An exposed strand edge poses a double chemical problem for a binder: its backbone needs hydrogen-bond partners, while the mixed nonpolar and charged side chains around it need a complementary surface. The target here, a universal stress protein from Halobacteria, presented such a strand, flanked by helices and loops.

Target sequence: MTYENVLVTTDGSGGVQDSVTQALEIAERANATVHALYVVDDSVRRRVAAAAWPSDDIRVEAENAVASIGGAASRAGLDAETEIREGTPADEILAYVDEHDVDLVVMGTHGRTGPERAVLGSTTERVLRRADVPVLVVRATEHPA

Starting minibinder, 69 residues: GPGDVYAAFPDDDDDGALIRVTADHVDEFVERLADRRLALVVPPELAVEAADALTSPEKAAAFLRKVAQ

Folding the sequences together gives this model.
């Protein structure tokens, strides 16, 4: 299995733990660099500002999420790059892929799967339609938050 | 079921829908494997195998046929 740069995206939720676990396993088998990216959505920032929530909470969440992945990668003996961006999540993910020569994108699902179709979140659908590299979506284990 | 695999075709209508990989659809998926836009939705236990399959059209075809059964 040959990958050099594996990107895993996170939003800090428990729903992405399966994708992170599998991204690390894939990267370990390929001896790839792990890239952990958190994108702060501009729409979330506008809503938080309107509600007078401190923006520090969003930043701390993002920092903790990527640091957790970076720590796990380092414990597995892998090189890790962590980054936080602000903007439209799908656009920032795709820009990161180009800028860092990512050759696999790993994402978790926030959508629903049914007997015939999967309906994913808009970020995931935009990334898989636009990416020039393989996209692997790992389904979350069924455990309510 | 819980082991189901879904794939996105590189499609002409650009709707981004993911279709369950079944015997009815697998030949169409295999025909489109030269396209770099293949995306897979898998349960966690298939993630490593799926990642390996995505490295070549021959491995992808074998994987899709296996999961379609």
């Amino acid at each position: 299995m040959t990958y050099e740069n594996v990107l895993v995206t996170t939003d800090g939720s428990g729903g992405v733990q399966d994708s992170v676990t599998q991204a690390l396993e894939i990267a370990e088998r390929a001896n790839a660099t792990v890239h952990a990216l958190y994108v702060v959505d501009d729409s979330v920032r506008r809503r938080v500002a309107a509600a007078a929530w401190p923006s520090d909470d969003i930043r701390v969440e993002a920092e903790n999420a990527v640091a957790s992945i970076g720590g796990a990668a380092s414990r597995a003996g892998l090189d890790a790059e962590t980054e936080i961006r602000e903007g439209t999540p799908a656009d920032e993910i795709l820009a990161y892929v180009d800028e860092h020569d990512v050759d696999l994108v790993v994402m978790g699902t926030h959508g629903r799967t049914g007997p015939e179709r999967a309906v994913l979140g808009s970020t995931t659908e935009r990334v898989l339609r636009r990416a020039d590299v393989p996209v692997l979506v790992v389904r979350a284990t069924e455990h309510p938050a | 079921g819980p082991g189901d695999v879904y794939a996105a075709f590189p499609d002409d209508d650009d709707d981004g829908a993911l279709i369950r990989v079944t015997a009815d659809h697998v030949d169409e998926f295999v025909e489109r494997l030269a396209d770099r836009r293949l995306a897979l939705v898998v349960p966690p236990e298939l993630a490593v195998e799926a990642a390996d399959a995505l490295t070549s059209p021959e491995k992808a075809a074998a994987f899709l046929r296996k999961v379609a059964q």

All structures and binding effects described here were computed, and experiments would be needed to confirm them.

In the starting model, binder Leu40 and Val42, on the second strand, paired with the backbone of target Val135, Val137 and Arg139. The binder's second helix lay against a target helix and the target's N-terminus, while binder Tyr6 and residues 18 to 20 met the target loop around Ala118.

The first design, D4Y, was predicted to be tolerated, with no clear gain. Binder Asp4, in a loop, had hydrogen-bonded to target Arg139 through its backbone, whereas tyrosine only grazed that residue. Elsewhere, binder Asp15 gained a hydrogen bond and binder Arg20 lost one. The starting sequence remained the working design.

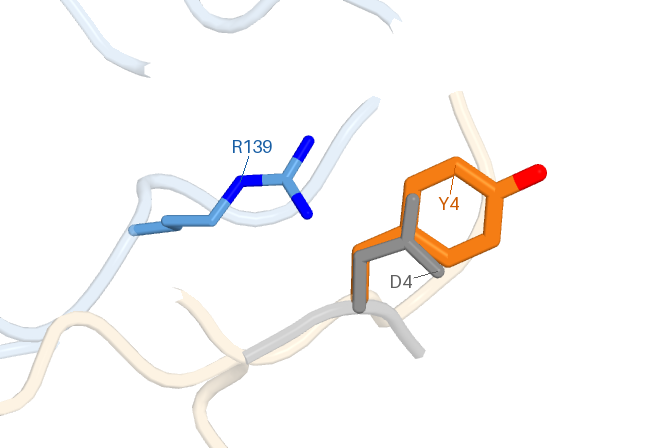
D4Y beside target Arg139, with the old side chain in gray, the new one in orange and target residues in blue. Here and below, any dashes link polar atoms that lie close in one sampled model; the description keeps to bonds found in a majority of the models.

D52V was predicted to improve binding greatly. On the binder's second helix, both aspartate and valine rested against target Met1, but valine probably suited that nonpolar side chain better, since a carboxylate is costly to shield from water. Binder Arg37 also gained a hydrogen bond to the backbone of target Leu128, although binder Leu18 and Leu40 lost some contacts. This became the working design.

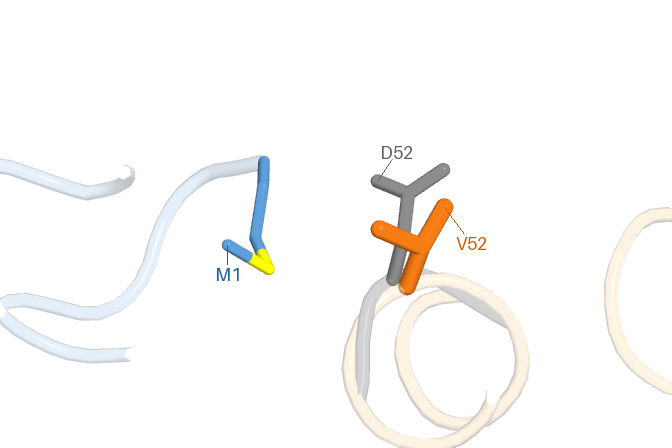
D52V next to target Met1.

For R37F/L54W, the predicted effect was strongly negative. Binder Arg37, in a loop, had hydrogen-bonded to the backbone of target Leu128 and Ala131; phenylalanine, which has no side-chain donor, lay against target residues 132 to 134. On the second helix, tryptophan kept leucine's contacts with target Pro134 and Leu136 and added Val135, but binder Thr55 parted from target Tyr3. Lost hydrogen bonds or excess bulk could have been responsible, and neither substitution was kept.

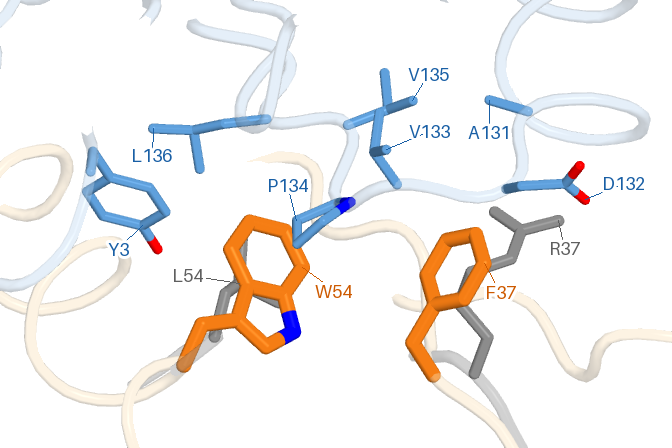
R37F/L54W with target Tyr3 and Ala131 through Leu136.

P44K was predicted to be neutral. At the start of the binder's second helix, lysine formed a salt bridge with target Asp18 but gave up proline's contacts with target Val138 and Arg139. The gain and loss may have cancelled, and proline stayed.

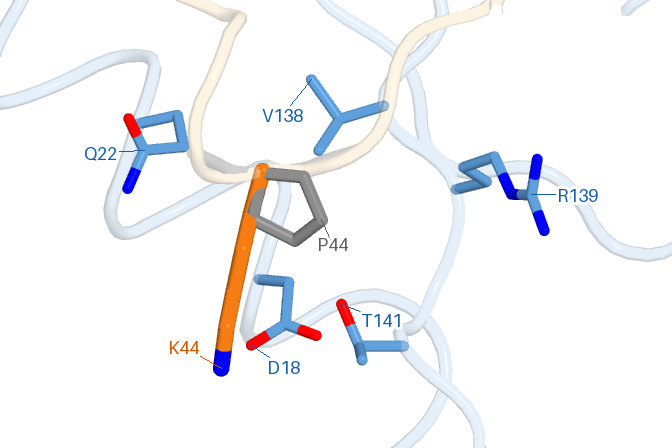
P44K among target Asp18, Gln22, Val138 and Arg139.

G16Q left predicted binding about the same. The binder's loop glycine had scarcely reached target Arg129, while glutamine lay against both Arg129 and Glu125. Ordering a flexible side chain has a cost that may have offset the added contact, and the working design was unchanged.

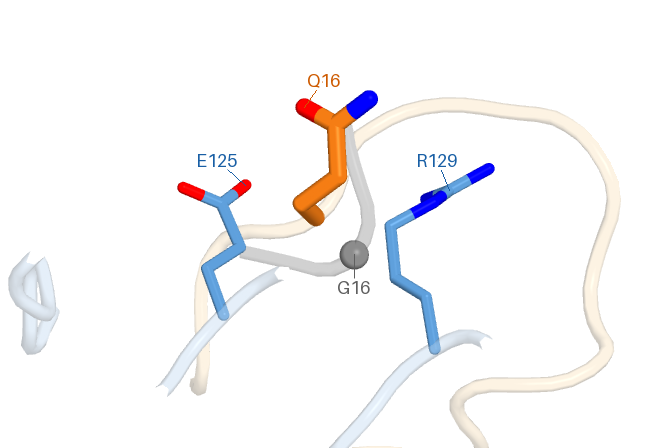
G16Q near target Glu125 and Arg129.

V42R was predicted to be severely damaging and was dropped. Binder Val42 had sat against target Leu136 while its backbone paired with target Val137 and Arg139. The arginine design could not be placed reliably, so its contacts were unknown. A long, charged side chain probably fitted poorly where a compact, strand-favoring one had met a nonpolar surface.

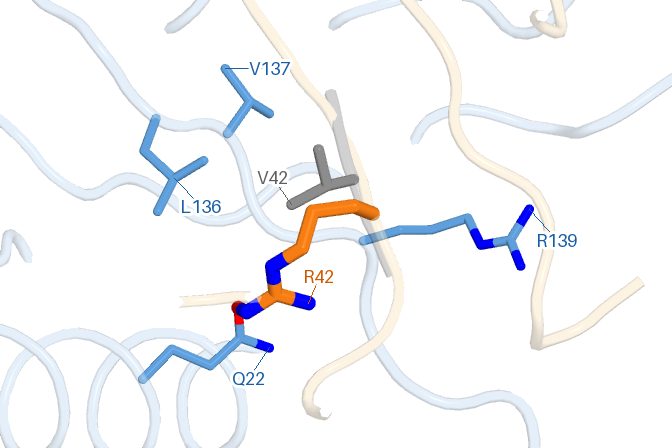
V42R with target Gln22, Leu136, Val137 and Arg139.

The predicted effect of P43D was negligible. Proline, in the loop after the binder's second strand, had made little contact with target Arg139, and aspartate formed a salt bridge to it. Ion pairs must compete with water, which may explain the lack of benefit. The substitution was not carried forward.

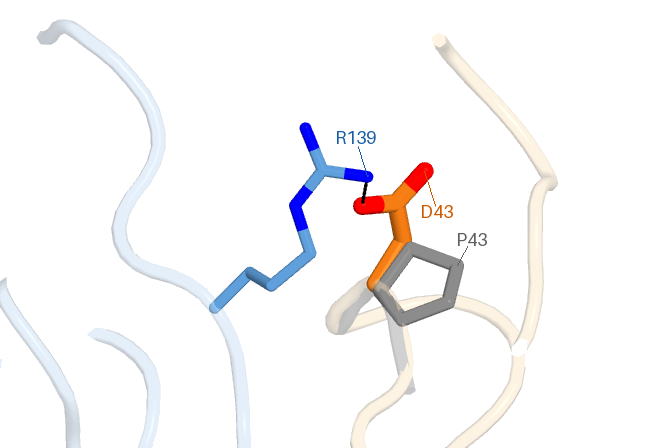
P43D beside target Arg139.

A39N was predicted to be advantageous. Alanine on the binder's second strand had simply touched target Leu128. Asparagine packed against both Leu128 and Val135 and hydrogen-bonded to their backbones, suggesting that its short amide suited the polar groups at the strand edge. Binder Arg37 meanwhile exchanged its hydrogen bond to target Leu128 for one to Asp132. Asn39 joined Val52 in the working design.

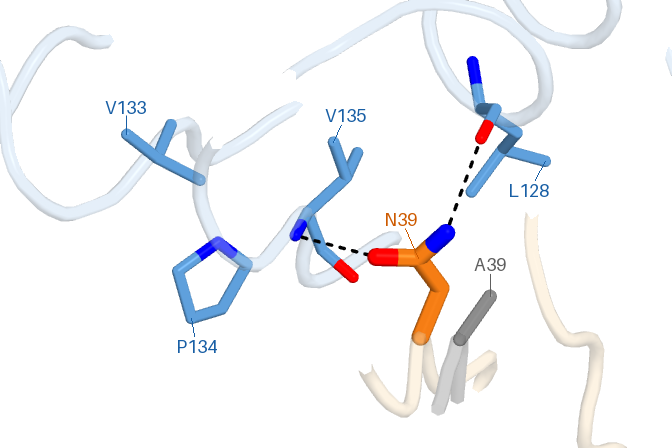
A39N with target Leu128, Val133, Pro134 and Val135.

R37P/N39A was predicted to impair binding. Alanine removed the hydrogen bonds of binder Asn39, while proline lost arginine's hold on target Asp132, Val133 and Pro134 and only brushed Ala131. Undoing the favorable A39N substitution probably contributed, but proline's own share was unclear. The working design kept Arg37 and Asn39.

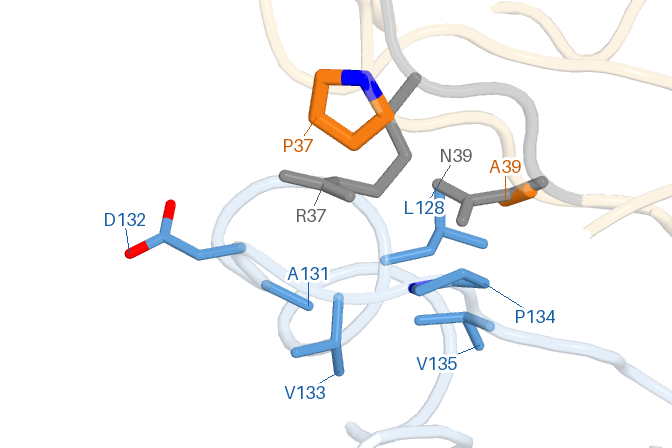
R37P/N39A with target Leu128 and Ala131 through Val135.

I19V was predicted to be tolerated. Binder Ile19, in a loop, had only skimmed target Glu116 and Arg117, and the smaller valine made no lasting contact. Binder Tyr6 also lost contacts with that target loop, at no apparent cost. Isoleucine remained in the working design.

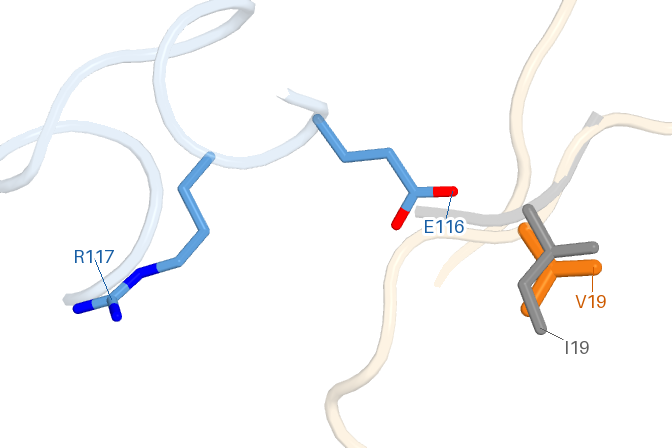
I19V near target Glu116 and Arg117.

A51M/T55D had a large negative predicted effect and was set aside. On the binder's second helix, methionine kept alanine's contacts and added packing against target Tyr3. Aspartate gave up threonine's contact with Tyr3 and hydrogen-bonded to the backbone of target Met1, which lost touch with binder Val52. Crowding, or a charge beside this largely nonpolar patch, might explain the result, but the substitutions were not tested separately.

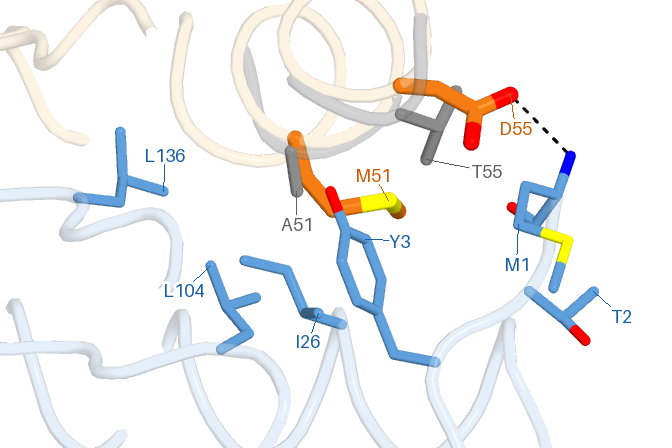
A51M/T55D among target Met1, Tyr3, Ile26 and neighboring residues.

H25N made no appreciable difference to predicted binding. Neither histidine nor asparagine at this position on the binder's first helix engaged the target consistently, so little was likely at stake. Histidine was retained.

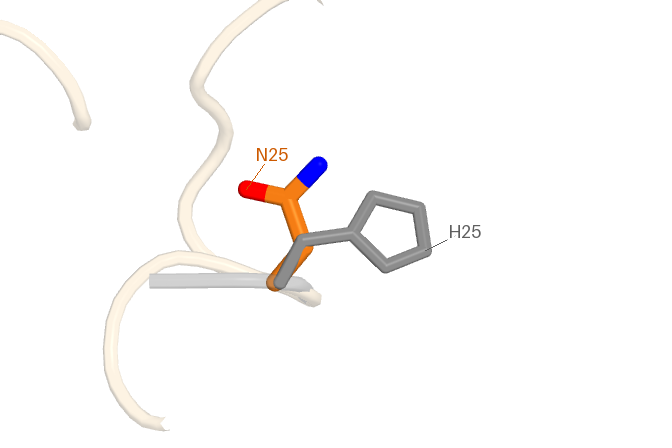
H25N, with no target residue close enough to be drawn.

The predicted effect of L18P/I19V was positive, and both substitutions entered the working design. Binder Pro18 preserved leucine's backbone hydrogen bond with target Ala118 and its packing against Ala118 and Leu120, but lost target Leu128. Binder Val19 stayed at the margin of the interface. Because I19V alone had been neutral, proline was the likelier cause, by itself or together with valine. The contacts did not explain the gain, though proline may have stiffened the loop in a suitable shape.

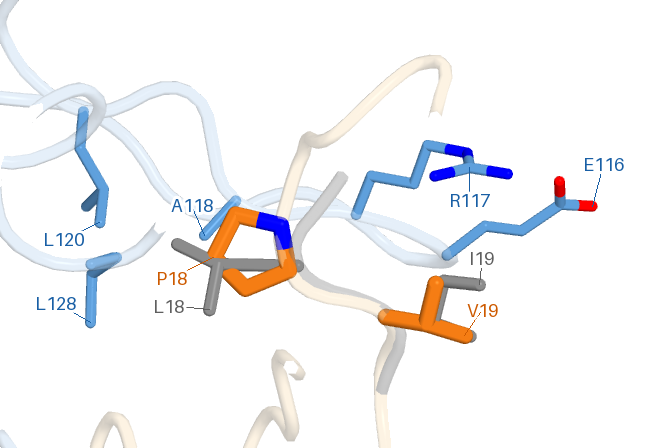
L18P/I19V with target Glu116, Arg117, Ala118, Leu120 and Leu128.

V48L was predicted to be neutral. On the binder's second helix, leucine kept valine's contact with target Arg29 and traded target Glu25 for Ile26. The more hydrophobic partner brought no evident advantage, so valine stayed.

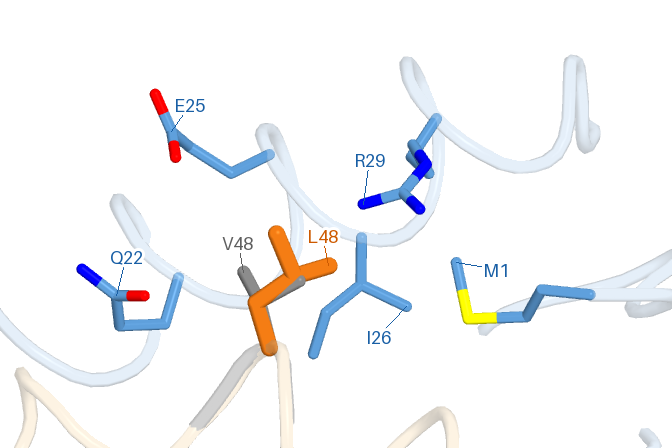
V48L facing target Glu25, Ile26 and Arg29.

L54R was predicted to impair binding sharply. Binder Leu54 had covered target Pro134 and Leu136, whereas arginine reached only Pro134. Binder Thr55 also lost target Tyr3, and binder Arg37 lost its hydrogen bond to target Asp132. This nonpolar patch seemed to favor a medium-sized hydrophobic residue, a reading also compatible with the earlier tryptophan design. Leucine was kept.

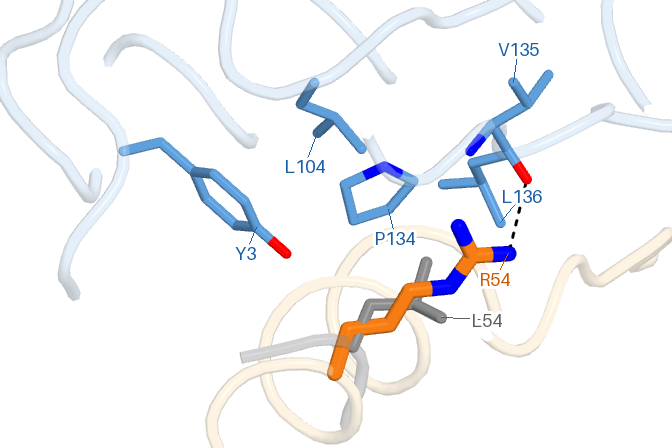
L54R among target Tyr3, Leu104, Pro134, Val135 and Leu136.

With R20N, predicted binding was essentially unchanged. Asparagine in this binder loop reproduced arginine's packing and hydrogen bonds with target Pro115 and Glu116, suggesting that these did not require a positive charge. Binder Gly1 and Pro2 lost their hydrogen bonds to target Arg139. The substitution was not adopted.

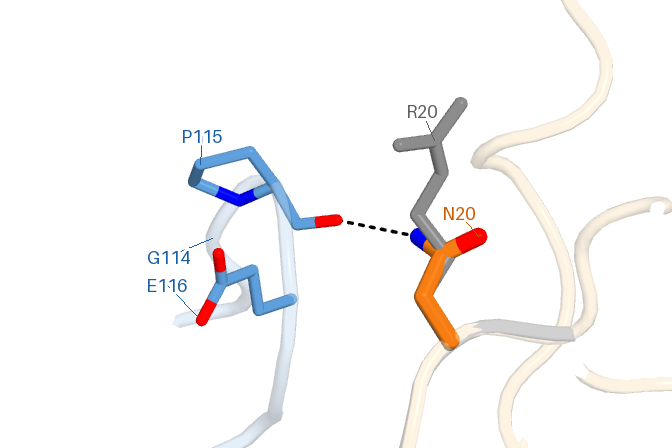
R20N beside target Gly114, Pro115 and Glu116.

A17M/V48F was predicted to be tolerated, without benefit. In the binder loop, methionine exchanged alanine's backbone hydrogen bond to target Arg117 for contact with target Val119. On the second helix, phenylalanine left target Glu25, kept Arg29 and reached Met1 and Ile26. The larger side chains apparently found room, but neither was carried forward.

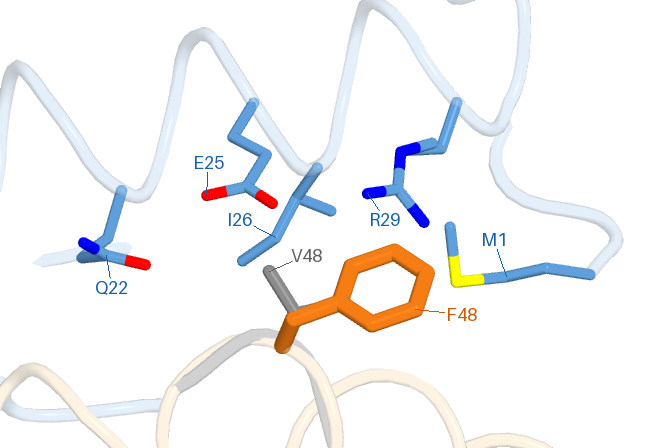
V48F with target Met1, Gln22, Glu25, Ile26 and Arg29.

The best design overall carried L18P/I19V/A39N/D52V. Its interface was modelled with confidence, and it was predicted to bind far better than the starting minibinder.

Final sequence: GPGDVYAAFPDDDDDGAPVRVTADHVDEFVERLADRRLNLVVPPELAVEAAVALTSPEKAAAFLRKVAQ

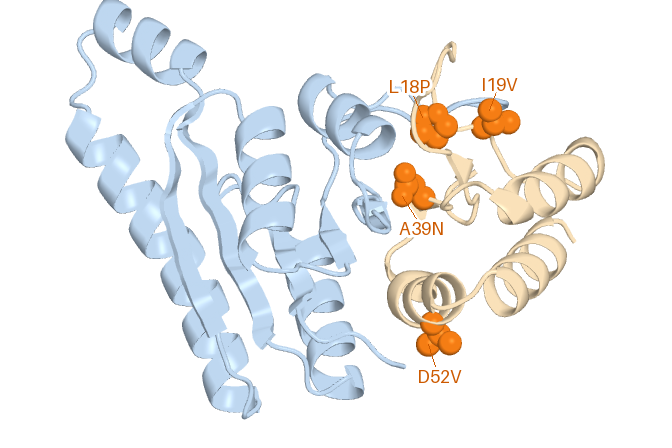
The final complex, with the target in pale blue, the binder in pale orange and side chains that differ from the start as orange spheres.

The predictions favored an interface built on backbone pairing by binder Leu40 and Val42, with a compact hydrophobic side chain at position 42. Beside these, they favored hydrogen bonds to the target backbone from Asn39 and possibly Arg37, which was never varied alone. On the binder's second helix, they preferred nonpolar residues of modest size: Val52 against target Met1, and Leu54 against target Pro134 and Leu136. In the binder loop meeting target Ala118, they preferred Pro18 accompanied by Val19.

The choices to avoid were arginine at binder positions 42 and 54, aspartate at 52, and the pairs R37F/L54W, R37P/N39A and A51M/T55D. Binder position 48 accepted several hydrophobic side chains, while new salt bridges from positions 43 and 44 offered no predicted advantage.